Biochemist: The target is a polyketide cyclase from Actinomycetes: MTETQKYTVSRTINASIDQVWDVISNPELHKEFDSSGRVRSDEKSNRIQATGEVFTMNMEGPNGAYKTDNHVVGYNEHKLLAWATAPAGQDPLGWQWVWELNSTDSDTTEVSLTYDWSKVSDEMQKKFNLPLLDEKELEDSLANLAAAVE

The starting design is a 91-residue minibinder: SAAELAEEANNRYLRAMMNFFKNPEDYDELEDALEFLLEYGGNEEFAREALRLLRRARRAAEAGDEEAREEYLDELYKVLSEIAAMELFGS

In silico complex, binder last:
Amino acid sequence: MTETQKYTVSRTINASIDQVWDVISNPELHKEFDSSGRVRSDEKSNRIQATGEVFTMNMEGPNGAYKTDNHVVGYNEHKLLAWATAPAGQDPLGWQWVWELNSTDSDTTEVSLTYDWSKVSDEMQKKFNLPLLDEKELEDSLANLAAAVE
Amino acid sequence: SAAELAEEANNRYLRAMMNFFKNPEDYDELEDALEFLLEYGGNEEFAREALRLLRRARRAAEAGDEEAREEYLDELYKVLSEIAAMELFGS
Repeated sequence: MTETQKYTVSRTINASIDQVWDVISNPELHKEFDSSGRVRSDEKSNRIQATGEVFTMNMEGPNGAYKTDNHVVGYNEHKLLAWATAPAGQDPLGWQWVWELNSTDSDTTEVSLTYDWSKVSDEMQKKFNLPLLDEKELEDSLANLAAAVE
Repeated sequence: SAAELAEEANNRYLRAMMNFFKNPEDYDELEDALEFLLEYGGNEEFAREALRLLRRARRAAEAGDEEAREEYLDELYKVLSEIAAMELFGS
């Protein structure tokens, strides 16, 4: 029996693929499209350039400040960027954010954002009550990204 | 400073929560983390409720009452996962 274990939303953004990529690949700019309201700043300003990199974000939530580590699990410049989030110093459980870009013309990009929890064990999916969010959170992130680059 | 202690409490809680979800028989780390969070964190009501549930699960385990332990843990996971959604799923 196969259950839904990912959500994908898409949006056509009136910006070039280079402009969109420059934002999503730069952790310093992630607060510009973050829909959670919790991303404050990155701890390291290096642009993402490869699978296996980790970028750490300074966050603010209901219990105060905290840090997350984001493990890059997919990278194809201007086409695909994916990472898995964990509390700082911990290995990710397996849920991933997957960004996919397709140029529709020189000034327009179709952007797809996937939230994929299929790699999280059944036990942990139950304990975390995954998916924990819905497609609206993803749509809001795409709208924020559009506002940041358009 | 007070801001640094609050951040340490929150980071420690998140680590301890993840460890407890993986091995829910090791109560000490999460209990210590929640006590620290109760003292220094920004959400006293959350820390107090999580501690109450964790301690009841521990007492049930010590009494050999596995059914009660599982019921308290299920409630604890619900409480913890609501905050985890707010803290771990921002992109």

Where do they meet?

Structural biologist: The binder's first helix lies against target residues Asn63 to Lys67, Pro87 and Phe128. Its fourth helix meets target Pro62 and Phe128, and its tail reaches target Trp95 and Trp97. All structures and outcomes here are computed, not measured. Each variant makes swaps in the parent, the best binder so far.

Biochemist: How do Phe21 to Met and Phe89 to Arg affect the favourability of binding?

Structural biologist: It is predicted to rise, and both carry forward. In the tail, Arg89 gives up phenylalanine's contact with target Trp95 but forms a salt bridge with target Glu137. In the first helix, Met21 still meets target Lys127 and Phe128. The charge pair may help, though neither swap is tested alone.

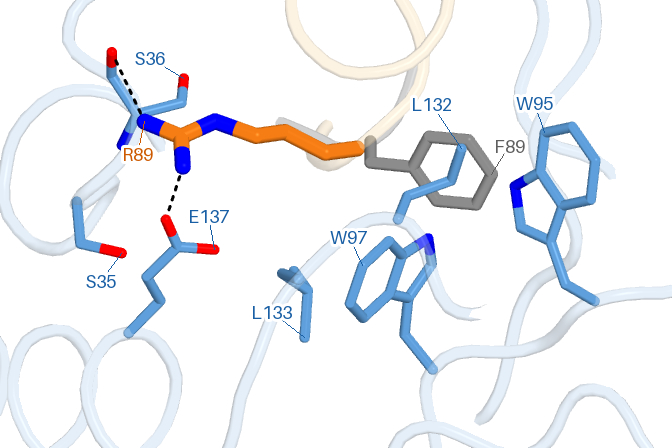
Phe89 to Arg, with the old side chain gray, the new one orange, and target residues including Trp95 and Glu137 blue. Throughout, dashed lines are the polar contacts of just the one model drawn; a bond that most other predictions lack is treated as absent in the text.

Biochemist: What does Glu87 to His do to the strength of the complex?

Structural biologist: It greatly weakens it in the prediction. This fourth-helix residue keeps its hold on target Tyr66 and now touches target Asn63, while binder Phe46 loses Asn63 and binder Ser91 loses a hydrogen bond to target His30. The ring may unsettle the fit against the target's Asn63 loop.

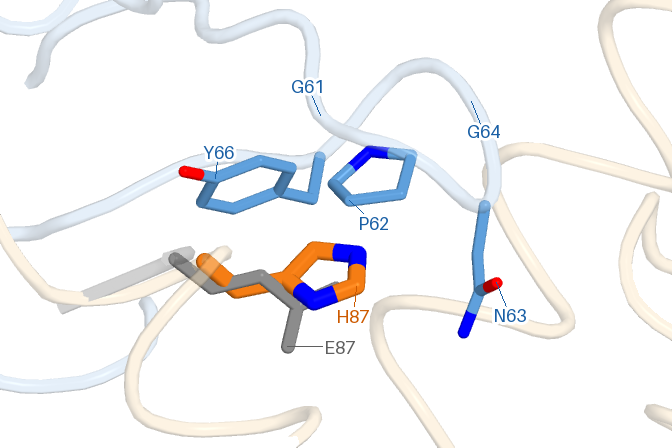
Glu87 to His beside target Pro62, Asn63 and Tyr66.

Biochemist: Is Tyr13 to Phe a help, a hindrance or neither?

Structural biologist: A predicted hindrance. Either ring in the first helix only grazes target Asn63, yet without the hydroxyl, binder Phe46 and Ile83 lose target Asn63 and Pro62, respectively. The effect seems indirect.

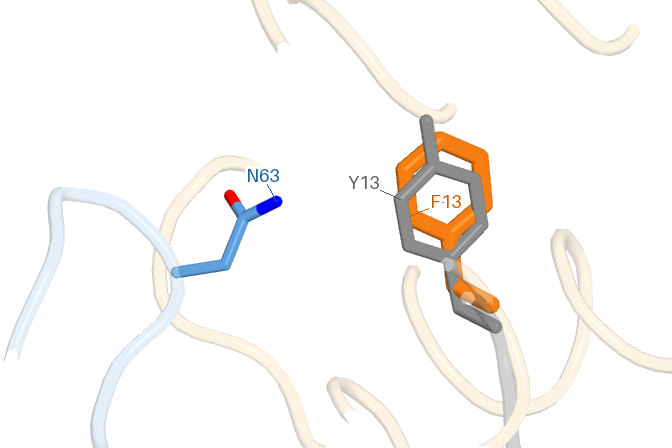
Tyr13 to Phe near target Asn63.

Biochemist: Is the Ile83 to Val variant a stronger binder than the parent?

Structural biologist: No, it is modelled as weaker. Ile83, in the fourth helix, rests against target Pro62. Valine is a carbon shorter and loses that contact, suggesting that reach matters here.

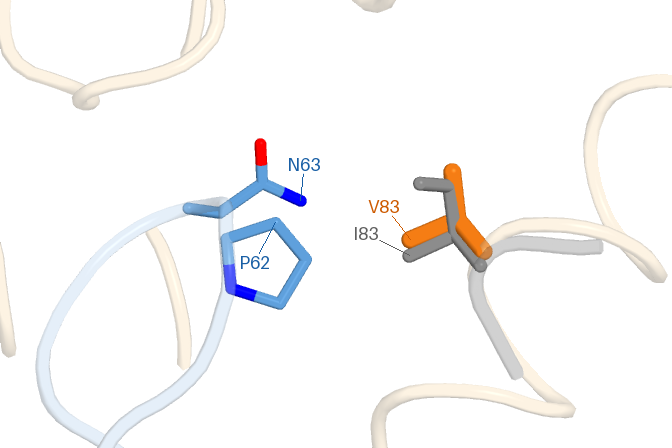
Ile83 to Val beside target Pro62 and Asn63.

Biochemist: How does binding respond to Glu7 to Asn with Glu87 to Trp?

Structural biologist: Its computed favourability drops sharply. In the first helix, Asn7 loses the salt bridge to target Lys67. Trp87 still touches target Tyr66, but its backbone hydrogen bond there disappears. Either loss could contribute.

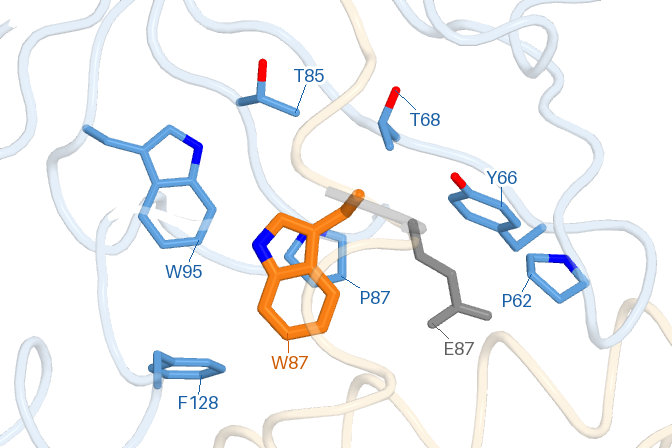
Glu87 to Trp with target Tyr66, Pro87 and Trp95.

Biochemist: What do Asn19 to Gly, Ala84 to Leu and Gly90 to Lys do to the complex?

Structural biologist: They are predicted to weaken it greatly. Leu84 adds target Leu132 to its contact with target Phe128, but Gly19 loses a glancing contact and Lys90 finds no firm partner. Glycine may destabilise the first helix, or the tail may bury an unpaired charge; the causes cannot be separated.

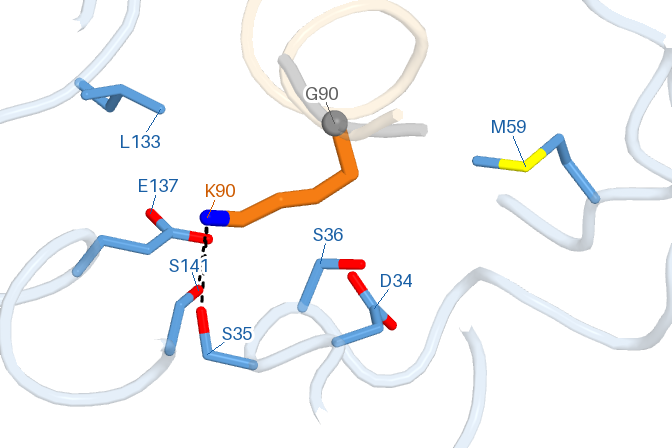
Gly90 to Lys near target Asp34, Ser36 and Met59.

Biochemist: Your verdict on Ser91 to Pro?

Structural biologist: A predicted help, and it joins the parent. Serine at the tail's tip hydrogen-bonds to target His30 and touches target Trp83. Proline instead nestles among target Phe33, Trp97, Trp99 and Leu113, with backbone hydrogen bonds to target Ser35 and Ser141. Its nonpolar ring probably suits this largely aromatic pocket.

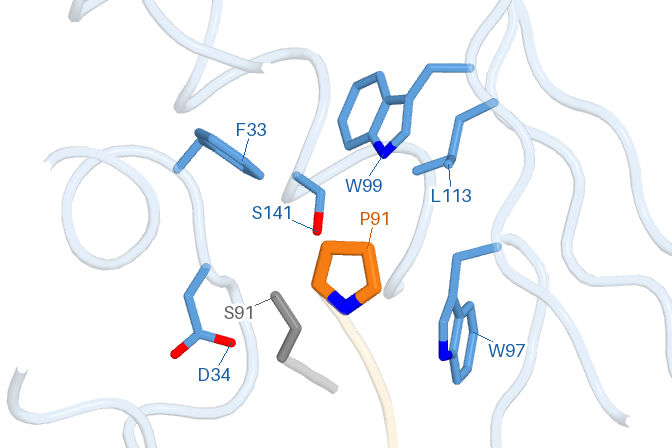
Ser91 to Pro among target Phe33, Trp97 and Trp99, with the old binder laid onto the new pose.

Biochemist: Does Ala6 to Val make a stronger binder?

Structural biologist: No, it is modelled as equivalent, so Ala6 stays. Alanine here in the first helix has no stable contact, and valine merely brushes target Asn63 to Ala65, probably burying little surface.

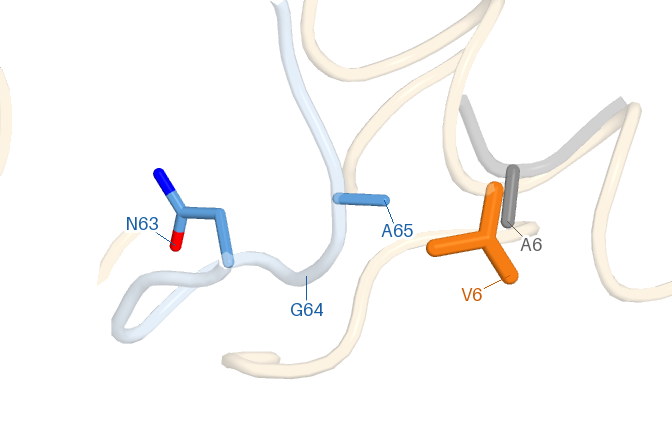
Ala6 to Val near target Asn63, Gly64 and Ala65.

Biochemist: How is favourability affected by Met18 to Trp and Lys22 to Arg?

Structural biologist: It goes up in the prediction, and both first-helix swaps are kept. Trp18 retains methionine's partners, adds target Ala86, Pro92 and Trp95, and hydrogen-bonds to the backbone of target Asp91. Arg22 settles against target Leu93, which lysine only skims. The indole's broad face and NH plausibly suit this loop, though the gain belongs to the pair.

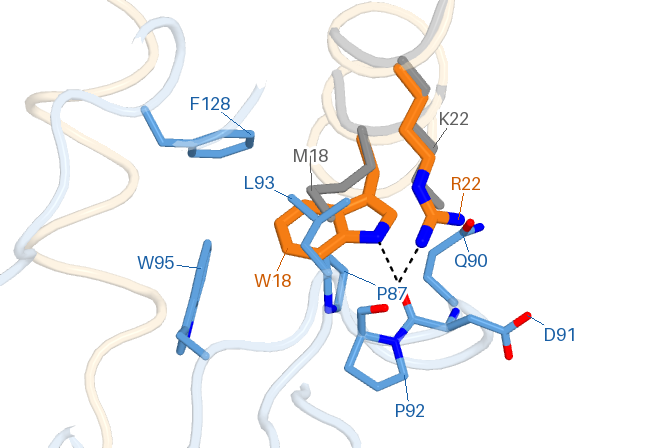
Met18 to Trp and Lys22 to Arg beside target Asp91, Leu93 and Trp95.

Biochemist: What do Ala2 to Glu, Asp26 to Leu and Tyr72 to Ala do to binding strength?

Structural biologist: Nothing notable is predicted, and the parent stands. These positions, in the first helix, a loop and the fourth helix, have no lasting target contact before or after.

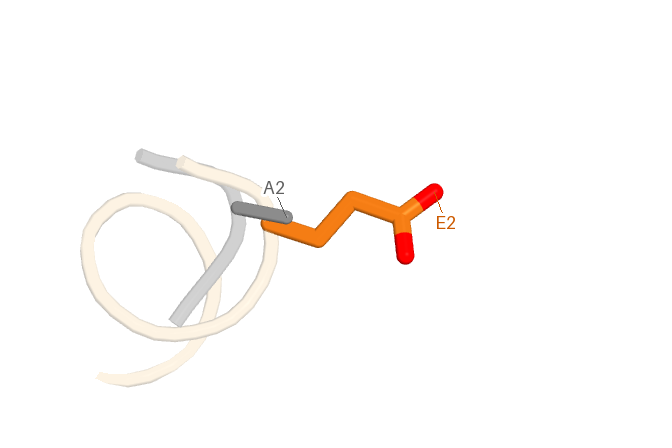
Ala2 to Glu, with no target residue close enough to draw.

Biochemist: Do Glu7 to Phe, Asn10 to Ile and Gly42 to Tyr help or hinder?

Structural biologist: They are expected to hinder binding severely. Phe7 loses the salt bridge to target Lys67, Ile10 loses hydrogen bonds to the backbone of target Gly64 and Ala65, and loop residue Tyr42 loses glycine's backbone bond to target Asn63. All still touch the target, but nonpolar contact apparently cannot replace that polar network.

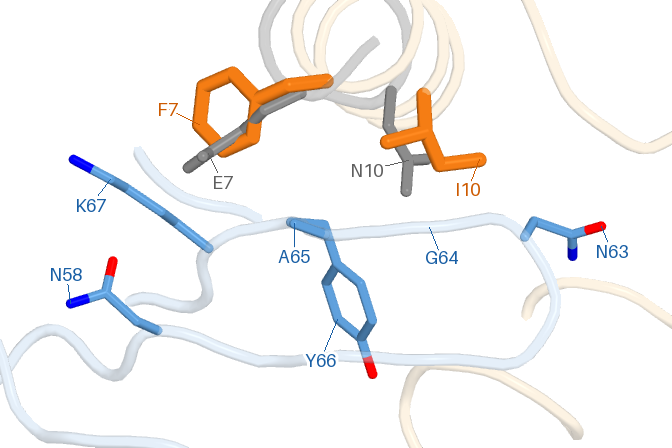
Asn10 to Ile and Glu7 to Phe along target Asn63 to Lys67.

Biochemist: Is the variant with Arg22 to Lys, Phe36 to Arg and Leu88 to Phe stronger than the parent?

Structural biologist: Yes, it is predicted to be stronger and becomes the parent. In the tail, Phe88 keeps leucine's contacts with target Pro87 and Trp95 and adds target Thr68, Thr85 and Ala86. Lys22 still meets target Leu93, and position 36, in the second helix, stays off the interface. Fuller packing by the ring is the likeliest reason, though it is not isolated.

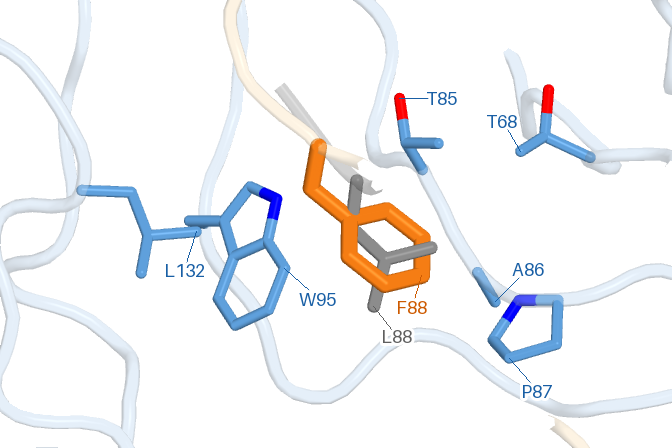
Leu88 to Phe among target Thr68, Thr85, Pro87 and Trp95.

Biochemist: How do Glu7 to Gln and Arg15 to His affect favourability?

Structural biologist: It is computed to be about the same, so neither is kept. Gln7 loses the salt bridge to target Lys67, while His15, also in the first helix, adds hydrogen bonding to target Gln90, which arginine simply leans on. These may cancel, or both may matter little.

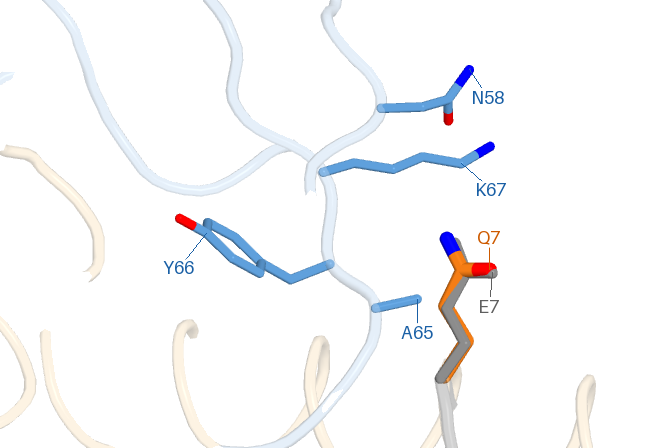
Glu7 to Gln beside target Ala65 and Lys67.

Biochemist: What do Glu87 to Phe and Pro91 to Ser do to the complex?

Structural biologist: They weaken the modelled complex. Phe87 preserves the contacts with target Tyr66, but Ser91 trades proline's pocket packing for backbone hydrogen bonds. Binder Asn10, Leu37 and Asn43 also stop resting against target Asn63. Both swaps could contribute.

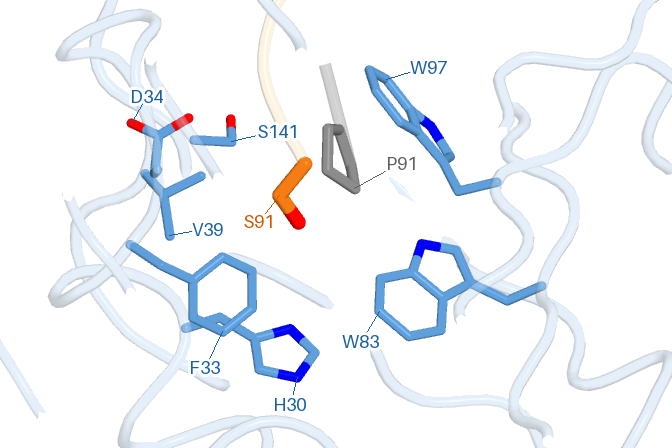
Pro91 to Ser near target Asp34, Trp83 and Trp97.

Biochemist: What is your verdict on Trp18 to Met, Gly90 to Phe and Pro91 to Ala?

Structural biologist: A predicted hindrance. Met18 covers less surface and loses the hydrogen bond to target Asp91. Phe90 reaches target Trp97 and Leu113, but Ala91 leaves that pocket for target Met59 and Thr85. The new ring apparently fails to repay the losses.

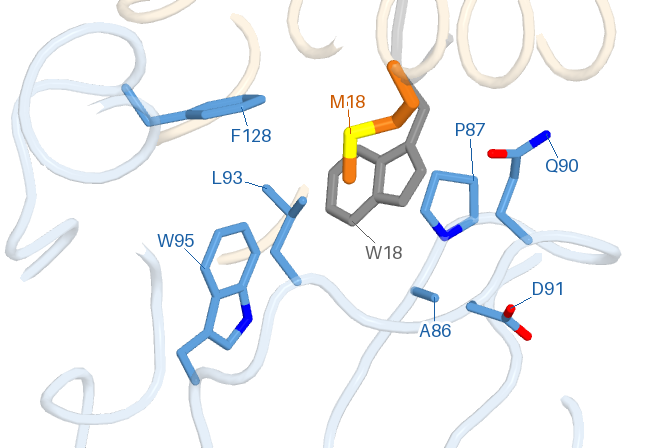
Trp18 to Met beside target Pro87, Asp91 and Leu93.

Biochemist: Does Pro91 to Glu give a stronger binder?

Structural biologist: No, predicted binding is equivalent, and Pro91 stays. Glutamate leaves proline's partners, hydrogen-bonds to target His30 and lies against target Val39 and Met57. The tail seems to have an alternative, comparably good seat.

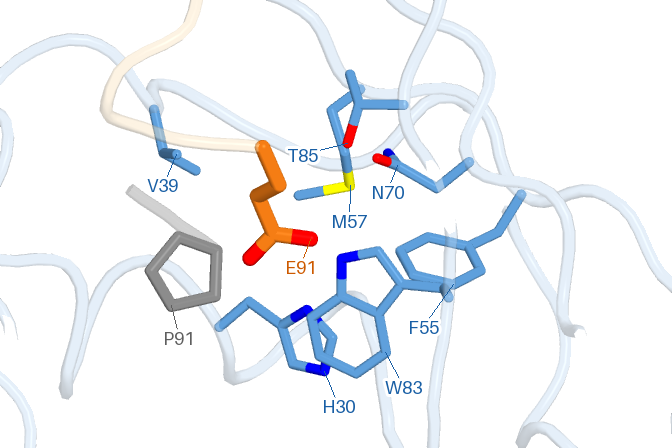
Pro91 to Glu near target His30, Val39 and Met57, with the old binder laid onto the new pose.

Biochemist: How is favourability affected by Leu37 to Ile and Ala85 to Gly?

Structural biologist: It is essentially unaffected in the prediction, so the parent stands. Ile37, in the second helix, loosens the contact with target Asn63, as Gly85, in the fourth, does with target Leu132. Neither contact appears critical.

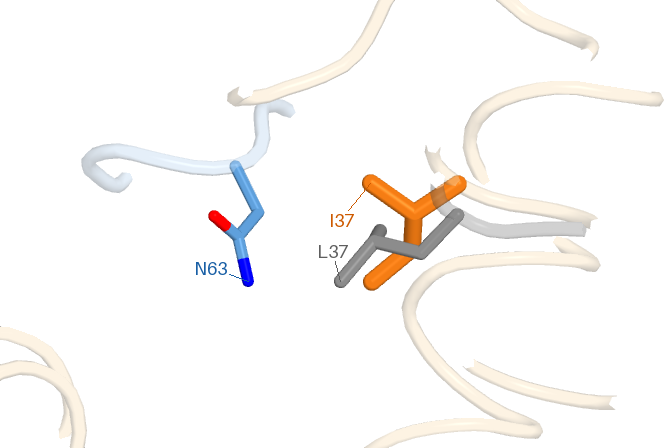
Leu37 to Ile near target Asn63.

Biochemist: Which design is best overall?

Structural biologist: The one carrying Trp18, Met21, Arg36, Phe88, Arg89 and Pro91, predicted to bind far better than the start, with a confidently modelled interface: SAAELAEEANNRYLRAMWNFMKNPEDYDELEDALERLLEYGGNEEFAREALRLLRRARRAAEAGDEEAREEYLDELYKVLSEIAAMEFRGP

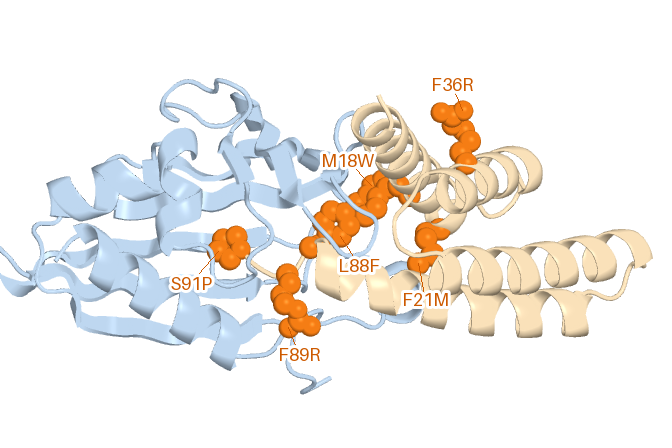
The final complex, with the target pale blue, the binder pale orange and side chains that differ from the start as orange spheres.

Biochemist: So what does this target want from a binder?

Structural biologist: The predictions favour large aromatics at binder positions 18 and 88, against target Pro87 and Trp95, and arginine at 89, facing target Glu137, although each comes with companion swaps. Position 91 benefits from a well-seated side chain: proline in the aromatic pocket, or glutamate by target His30.

Along target Pro62 to Lys67, they favour keeping the binder's hydrogen-bonding Asn10, its Tyr13 and Gly42, the full reach of Ile83, and Glu87. They disfavour replacing the polar contacts there wholesale with hydrophobic ones, and every variant with an aromatic ring at position 87 fares worse.